Designing a minibinder against a DUF1826 protein

The target is a DUF1826 domain-containing protein from Gemmata sp. JC673, possibly a single domain of it: MTTAPAALHTPVWDYAAVAAFDRSTEDALLIERSPLPEVAGAMRAARVHDWRSSVNAADINGKVAAGLAALGLDCPPLAADIATVARSFLAQFAAPAASLRIEVVTTSTCPKFHCDNIRVRVVATYHGPGTEYVATAAPGDVRAAPTGALLFLKGHKHPTHADAVLHRSPTVPAGEKRLCVVLDI

The starting design is a 64-residue minibinder: MTFDELRDTFRRLFGEDFNIEEYEVRRYADGERSPLLVDGEEFEIRRIDRGDDDYEYELRRLRR

Structure prediction before any mutation:
């Protein structure tokens, strides 16, 4: 009998689900994941900042490490997860590079519902409230991505974009910090 | 510079897939967001008001 695989980080990426989403006329896909418990402790030293870079398969690890260091985030499981998500995102879409943003914020950075001028976004909130989104057909039904989840969003440049979903940054409770990671192609 | 020129500057420095939107640039210029770091270099963006809503921006690198 073979042993079960080590499960400290279950696979974070469902390639079949993302491929189906990419072909579909759906503008959002939510993949729920357990939050990383180590992040809460690291947030104490976190600096409020917006760090950005362009990443490719060769430099992901170095760039993620540099971004987290710039934000005062000493959390190896977080670095590993961001790197895994970034690598999977590039591989899924056969993209040579992606825009990477890591931000620690105390306010809503984009409080109005919008859609961006990109092909595809994946966003993960690692601490604090998750990205909010609505169907344009039912704008009163605001949903939030749970902490730890992956939220995929088509932008205006996606070939099957249907203007079906808008998203925004959530309000951050007073005295709290939010950690959000975004990858765009 | 214009927004397009500012975006092109970042893309030239940091890669053609670098993404930033004008609504974000305006929030930085208005002081509504945290300082912007690109690859560990800190940037200040200021608005230059030319009248008639023709906004231009000044970009300064604060760290090496």
């Amino acid at each position: 009998m073979t042993t079960a695989p080590a499960a400290l980080h279950t696979p974070v990426w469902d390639y079949a689900a993302v491929a189906a989403f990419d072909r579909s006329t759906e503008d959002a896909l939510l993949i729920e994941r357990s939050p990383l418990p180590e992040v809460a402790g690291a947030m104490r030293a976190a600096r409020v900042h917006d760090w950005r870079s362009s990443v490719n398969a060769a430099d992901i690890n170095g760039k993620v490490a540099a971004g987290l260091a710039a934000l005062g985030l000493d959390c190896p499981p977080l670095a590993a997860d961001i790197a895994t998500v970034a690598r999977s995102f590039l591989a899924q879409f056969a993209a040579p590079a992606a825009s990477l943003r890591i931000e620690v914020v105390t306010t809503s950075t984009c409080p109005k519902f919008h859609c961006d001028n990109i092909r595809v976004r994946v966003v993960a909130t690692y601490h604090g409230p998750g990205t909010e989104y609505v169907a344009t057909a039912a704008p009163g039904d605001v949903r939030a991505a749970p902490t730890g989840a992956l939220l995929f969003l088509k932008g205006h440049k996606h070939p099957t974009h249907a203007d079906a979903v808008l998203h925004r940054s959530p309000t951050v409770p007073a005295g709290e910090k939010r950690l959000c990671v975004v990858l765009d192609i | 510079m214009t927004f397009d020129e500012l975006r092109d500057t970042f893309r030239r420095l940091f890669g053609e897939d670098f993404n930033i939107e004008e609504y974000e640039v305006r929030r930085y210029a208005d002081g509504e967001r945290s300082p912007l770091l690109v690859d560990g270099e800190e940037f200040e963006i200021r608005r230059i008001d030319r009248g008639d809503d023709d906004y231009e921006y000044e970009l300064r690198r604060l760290r090496r």

Its first strand pairs with the target strand running from Asp50 through Arg52. A binder loop reaches target Ala97, Asn117 and Asp184, and the binder's second helix lies against target Thr109, Cys110 and His114. All structures and outcomes here are computational predictions, not experimental measurements. Every change is made in the binder, starting from the running best.

Problem 1. Glu24, in the second helix, forms salt bridges with target Arg52 and Arg101. If we change Glu24 to Arg, should we expect improvement?

Solution. Yes, a large one is expected, and the change is kept. Arg24 bridges to target Asp50 and Glu103 and rests on Thr109, while binder Glu21 picks up target Arg52, Arg101 and Arg121. This redistribution of charge partners probably outweighs placing Arg24 near other arginines.

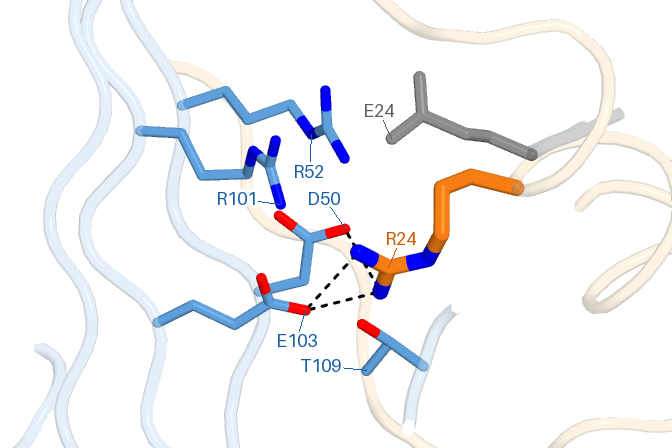
Glu24 to Arg beside target Asp50, Arg52, Arg101 and Glu103, with the old side chain gray, the new one orange and target residues blue. These views use one predicted model apiece and draw its polar contacts as dashes; a bond that most other predictions lack is treated as absent in the text.

Problem 2. Loop residue Asn19 hydrogen-bonds to target Asp184, Arg24 bridges to Asp50 and Glu103, and strand residue Leu36 rests on Asp50 and Arg52. Sort the combination of Asn19 to Thr, Arg24 to Leu and Leu36 to Phe: stronger, weaker or unchanged?

Solution. Predicted weaker. Thr19 trades target Asp184 for a side-chain bond to Ser99, Phe36 only grazes the target, and Leu24 cedes its salt bridges to binder Arg33. Any of these could contribute.

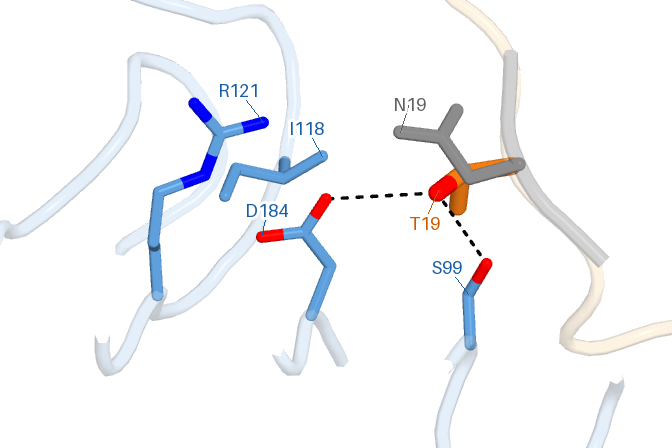
Asn19 to Thr near target Ser99 and Asp184.

Problem 3. Loop residue Asp17 lies against target Ala97 and Ala98. Would Asp17 to Val bind more weakly or more strongly?

Solution. More strongly, the prediction says, so Val17 is carried forward. It keeps those contacts and adds target Ser54, which also bonds to the backbone of binder Phe14. The alanines' methyl groups probably suit a nonpolar neighbor better than a charge.

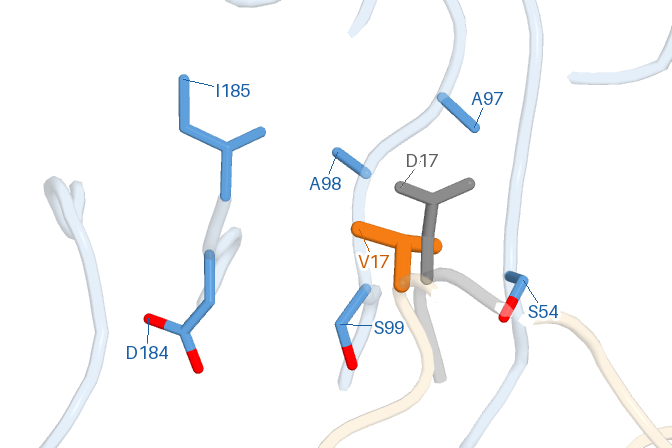
Asp17 to Val near target Ser54, Ala97 and Ala98.

Problem 4. Loop residue Phe18 leans on target Arg52. Is Phe18 to Tyr bad news for binding?

Solution. Yes, predicted binding suffers badly, and the binder finds no reliable placement. There may be no room for the hydroxyl, though no contacts are available to confirm this.

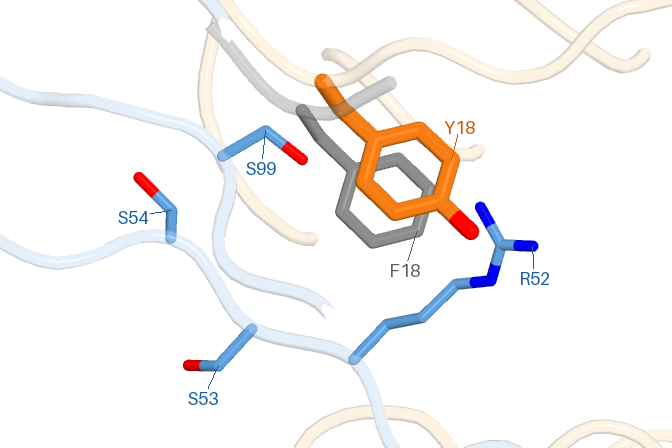
Phe18 to Tyr near target Arg52, Ser53 and Ser54.

Problem 5. Arg24 pairs with target Asp50 and Glu103, while strand residue Val38 and loop residue Gly40 merely brush Arg52 and Trp51, respectively. Do Arg24 to Leu, Val38 to Glu and Gly40 to Leu improve the fit?

Solution. No, computed binding worsens sharply, with no dependable docked structure. Leucine cannot form salt bridges, but the other changes may matter as much.

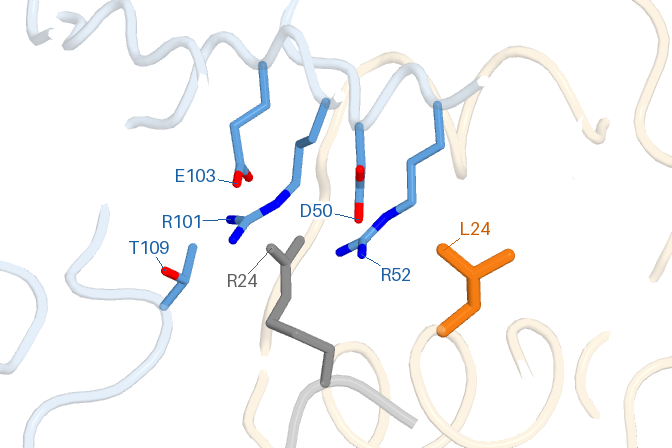
Arg24 to Leu near target Asp50, Arg101 and Glu103.

Problem 6. Tyr28, just past the second helix, touches and hydrogen-bonds to target Asp50. Should we expect Tyr28 to Ile to help?

Solution. No, expect a decline. Ile28 makes no lasting target contact, and binder Pro35 slips off target His49. Losing the hydroxyl's bond is a plausible cost.

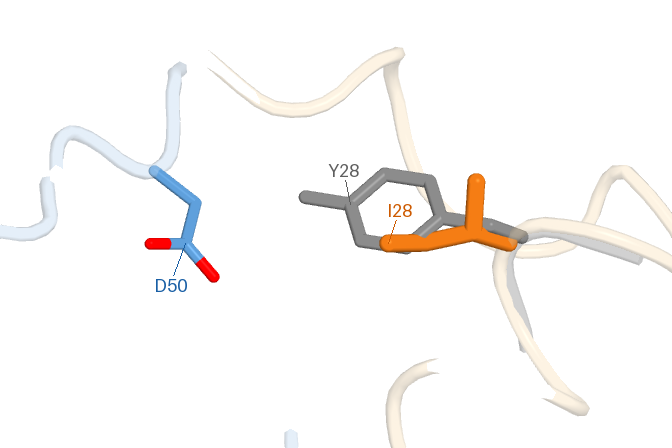
Tyr28 to Ile beside target Asp50.

Problem 7. Asp39, just past the first strand, pairs its backbone with target Arg52, hydrogen-bonds to Ser53 and forms a salt bridge with Lys63. Where does Asp39 to Glu belong: stronger, weaker or unchanged?

Solution. Much weaker, by prediction. Glu39 retains those bonds, so the local contacts explain little. Binder Ile20 and Glu21 lose interactions with target Arg52, suggesting that the longer side chain unsettles the fit elsewhere.

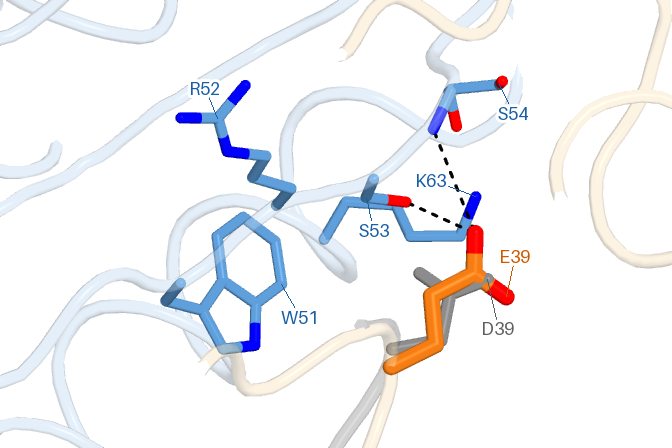
Asp39 to Glu near target Ser53, Ser54 and Lys63.

Problem 8. Loop residue Ile20 rests on target Arg52, Val38 skims it, and Arg24 pairs with Asp50 and Glu103. Would Ile20 to Gln, Arg24 to Trp and Val38 to Asp together weaken or strengthen binding?

Solution. They are predicted to weaken it greatly. The binder shifts: Gln20 reaches target Asn117 and Ile118, Trp24 lies on Arg52, and Asp38 finds Ser53 and Lys63. These gains apparently cannot repay losing position 24's salt bridges and Val17's hold on target Ala97.

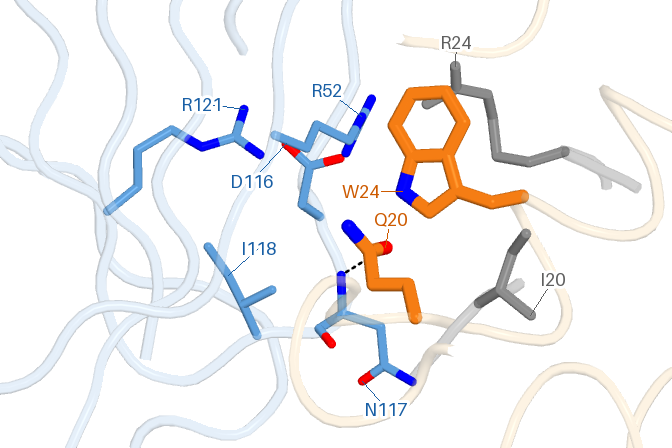
Arg24 to Trp and Ile20 to Gln near target Arg52, Asn117 and Ile118.

Problem 9. Ile20 contacts target Arg52, Arg24 bridges to Asp50 and Glu103, and Asp39 pairs with Lys63. Is combining Ile20 to Asp, Arg24 to Gln and Asp39 to Tyr bad news?

Solution. Yes, modeled binding falls steeply, and no convincing complex emerges. Removing charge pairs at separate sites may be responsible, but the changes cannot be judged individually.

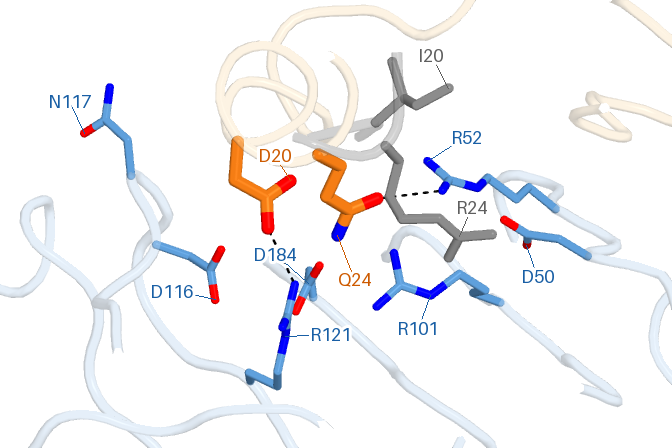
Arg24 to Gln and Ile20 to Asp near target Asp50, Arg52 and Arg101.

Problem 10. Loop residue Glu21 bridges to target Arg52, Arg101 and Arg121, but also sits near the acidic Asp116 and Asp184. Does Glu21 to Phe improve complementarity?

Solution. No, predicted binding is far worse. Phe21 only leans on target Asp116. Balancing the arginine cluster seems to matter more than escaping the nearby acids.

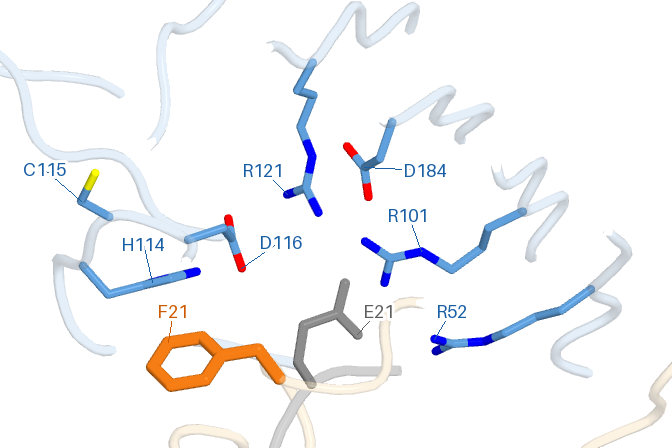
Glu21 to Phe among target Arg52, Arg101, Asp116 and Arg121.

Problem 11. Leu36 lies on target Asp50 and Arg52. If we introduce Leu36 to Lys, should the binder improve?

Solution. No, expect a large decline, with the binder's position left uncertain. A positive charge beside target Arg52 may be a poor substitute for leucine's compact nonpolar surface.

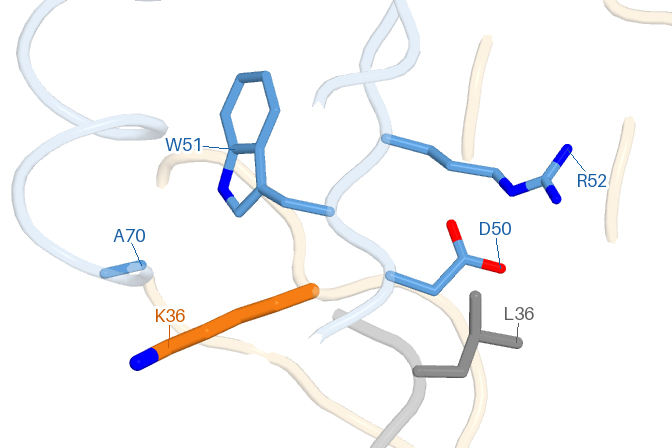
Leu36 to Lys near target Asp50, Trp51 and Arg52.

Problem 12. Phe18 touches target Arg52, Arg24 pairs with Asp50 and Glu103, and Asp39 with Lys63. Sort Phe18 to Leu, Arg24 to Lys and Asp39 to Leu, taken together: stronger, weaker or unchanged?

Solution. Predicted far weaker, without a trustworthy binding arrangement. Lys24 preserves the charge, but an aromatic ring and an acid disappear alongside it, so this does not show whether lysine alone would serve.

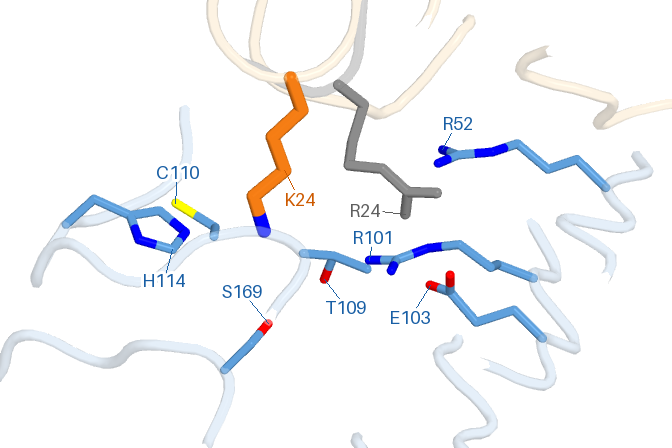
Arg24 to Lys near target Arg101, Glu103 and Thr109.

Problem 13. Asp39 holds target Arg52 by its backbone, and Ser53 and Lys63 by its side chain. Would Asp39 to Gly bind more weakly or more strongly?

Solution. Much more weakly, according to the prediction. Only the backbone pairing survives, and binder Leu36 leaves target Arg52. The short acidic side chain seems to anchor this end of the strand.

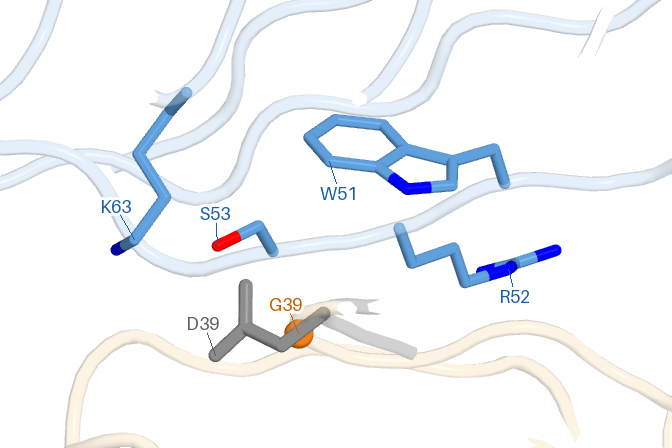
Asp39 to Gly near target Arg52, Ser53 and Lys63.

Problem 14. Gly15, in the loop after the first helix, lightly brushes target Ser54. Is Gly15 to Glu bad news?

Solution. Yes, computed binding drops heavily, and no clear placement remains. So faint a contact does not explain this; the turn may need backbone angles that favor glycine.

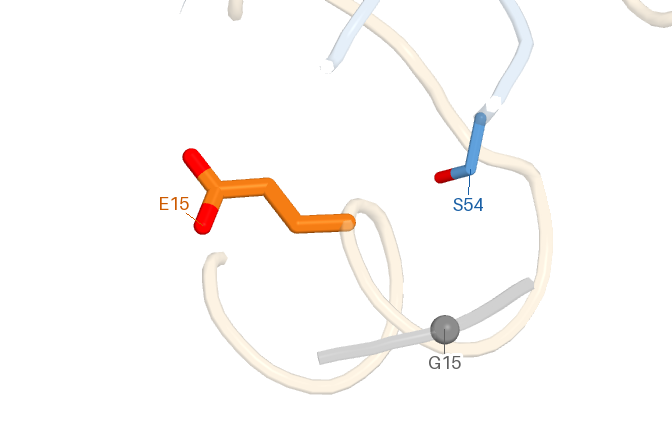
Gly15 to Glu beside target Ser54.

Problem 15. Phe3, in the first helix, has no steady partner, and Tyr28 bonds to target Asp50. Leu37 touches target His49 and Trp51 and pairs its backbone with Asp50 and Arg52. Do Phe3 to Tyr, Tyr28 to Leu and Leu37 to Asn improve the fit?

Solution. Yes, predicted binding improves, and all three are kept. Asn37 preserves leucine's contacts and adds a hydrogen bond to target Trp51, while Val17 exchanges target Ser54 for Ile185. Neither Tyr3 nor Leu28 makes steady contact, so Tyr28's bond is dispensable here. Asn37 is a plausible contributor, but no trial isolates it.

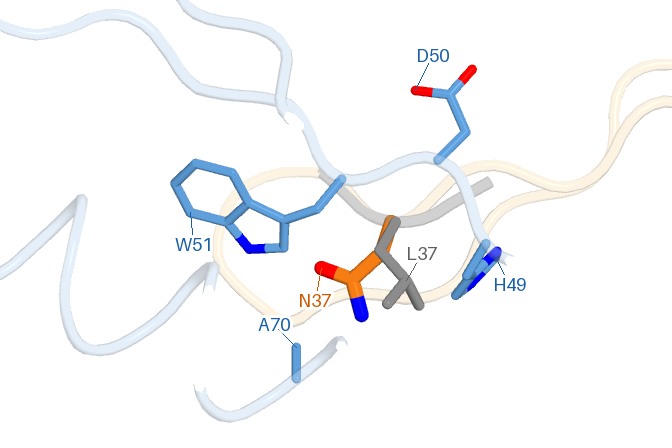
Leu37 to Asn near target His49, Asp50 and Trp51.

Problem 16. Asp39 still bonds to target Ser53 and Lys63. Should we expect Asp39 to Tyr, by itself, to help?

Solution. No, expect a severe decline, with no credible docked position. As with glutamate and glycine, the likely lesson is that this site needs both aspartate's charge and its size.

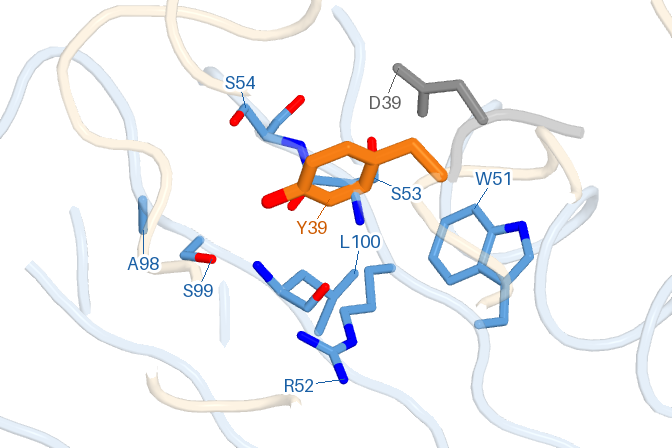
Asp39 to Tyr near target Arg52, Ser53 and Ser54.

Problem 17. Val17 nestles against target Ala97, Ala98 and Ile185. Which bin takes Val17 to Thr: stronger, weaker or unchanged?

Solution. Much weaker, in the prediction. Thr17 hydrogen-bonds to target Ser54 and keeps Ala97, but loses Ala98 and Ile185. Since threonine resembles valine in shape, and aspartate also fared worse than valine, the patch probably prefers a nonpolar partner.

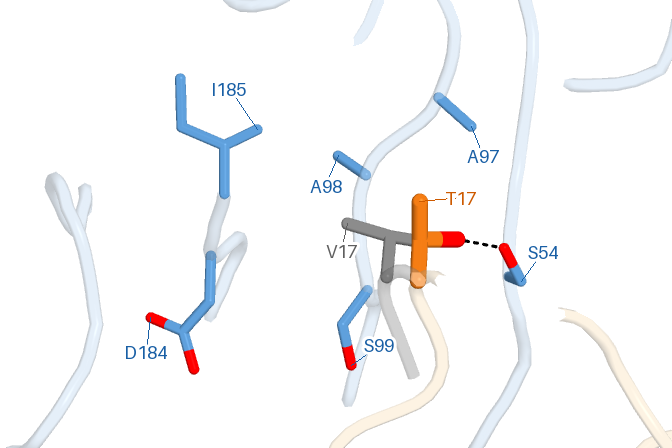
Val17 to Thr near target Ser54, Ala97, Ala98 and Ile185.

The overall best comes from trial 15 and carries Phe3 to Tyr, Asp17 to Val, Glu24 to Arg, Tyr28 to Leu and Leu37 to Asn. It has a confidently modeled interface and is predicted to bind far better than the start: MTYDELRDTFRRLFGEVFNIEEYRVRRLADGERSPLNVDGEEFEIRRIDRGDDDYEYELRRLRR

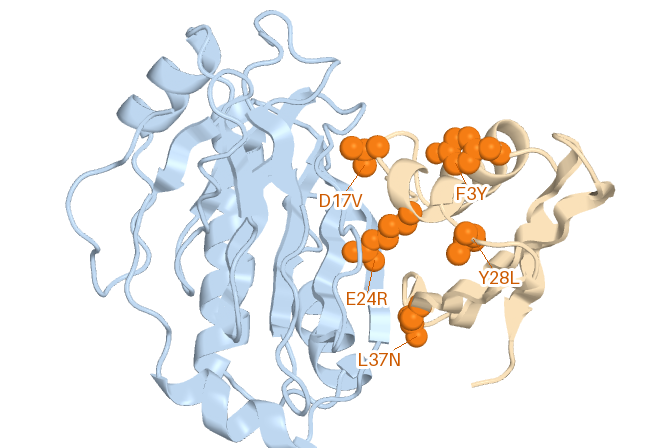
The final complex, with the target pale blue, the binder pale orange and side chains that differ from the start as orange spheres.

The predictions favor a binder that pairs a strand with target Asp50 through Arg52 and places its charges precisely: Arg24 toward target Asp50 and Glu103, Glu21 toward Arg101 and Arg121, and the short Asp39 toward Ser53 and Lys63. They favor nonpolar Val17 on the target's Ala97, Ala98 and Ile185 patch, Phe18 and Leu36 against target Arg52, and glycine at binder position 15. Asn19 bonding to target Asp184 and Asn37 bonding to Trp51 fit the best model, though neither is tested alone. The predictions disfavor polar groups at binder position 17, a hydroxyl on Phe18, lysine at 36, an aromatic in place of Glu21, and lengthening, removing or neutralizing the side chain of Asp39.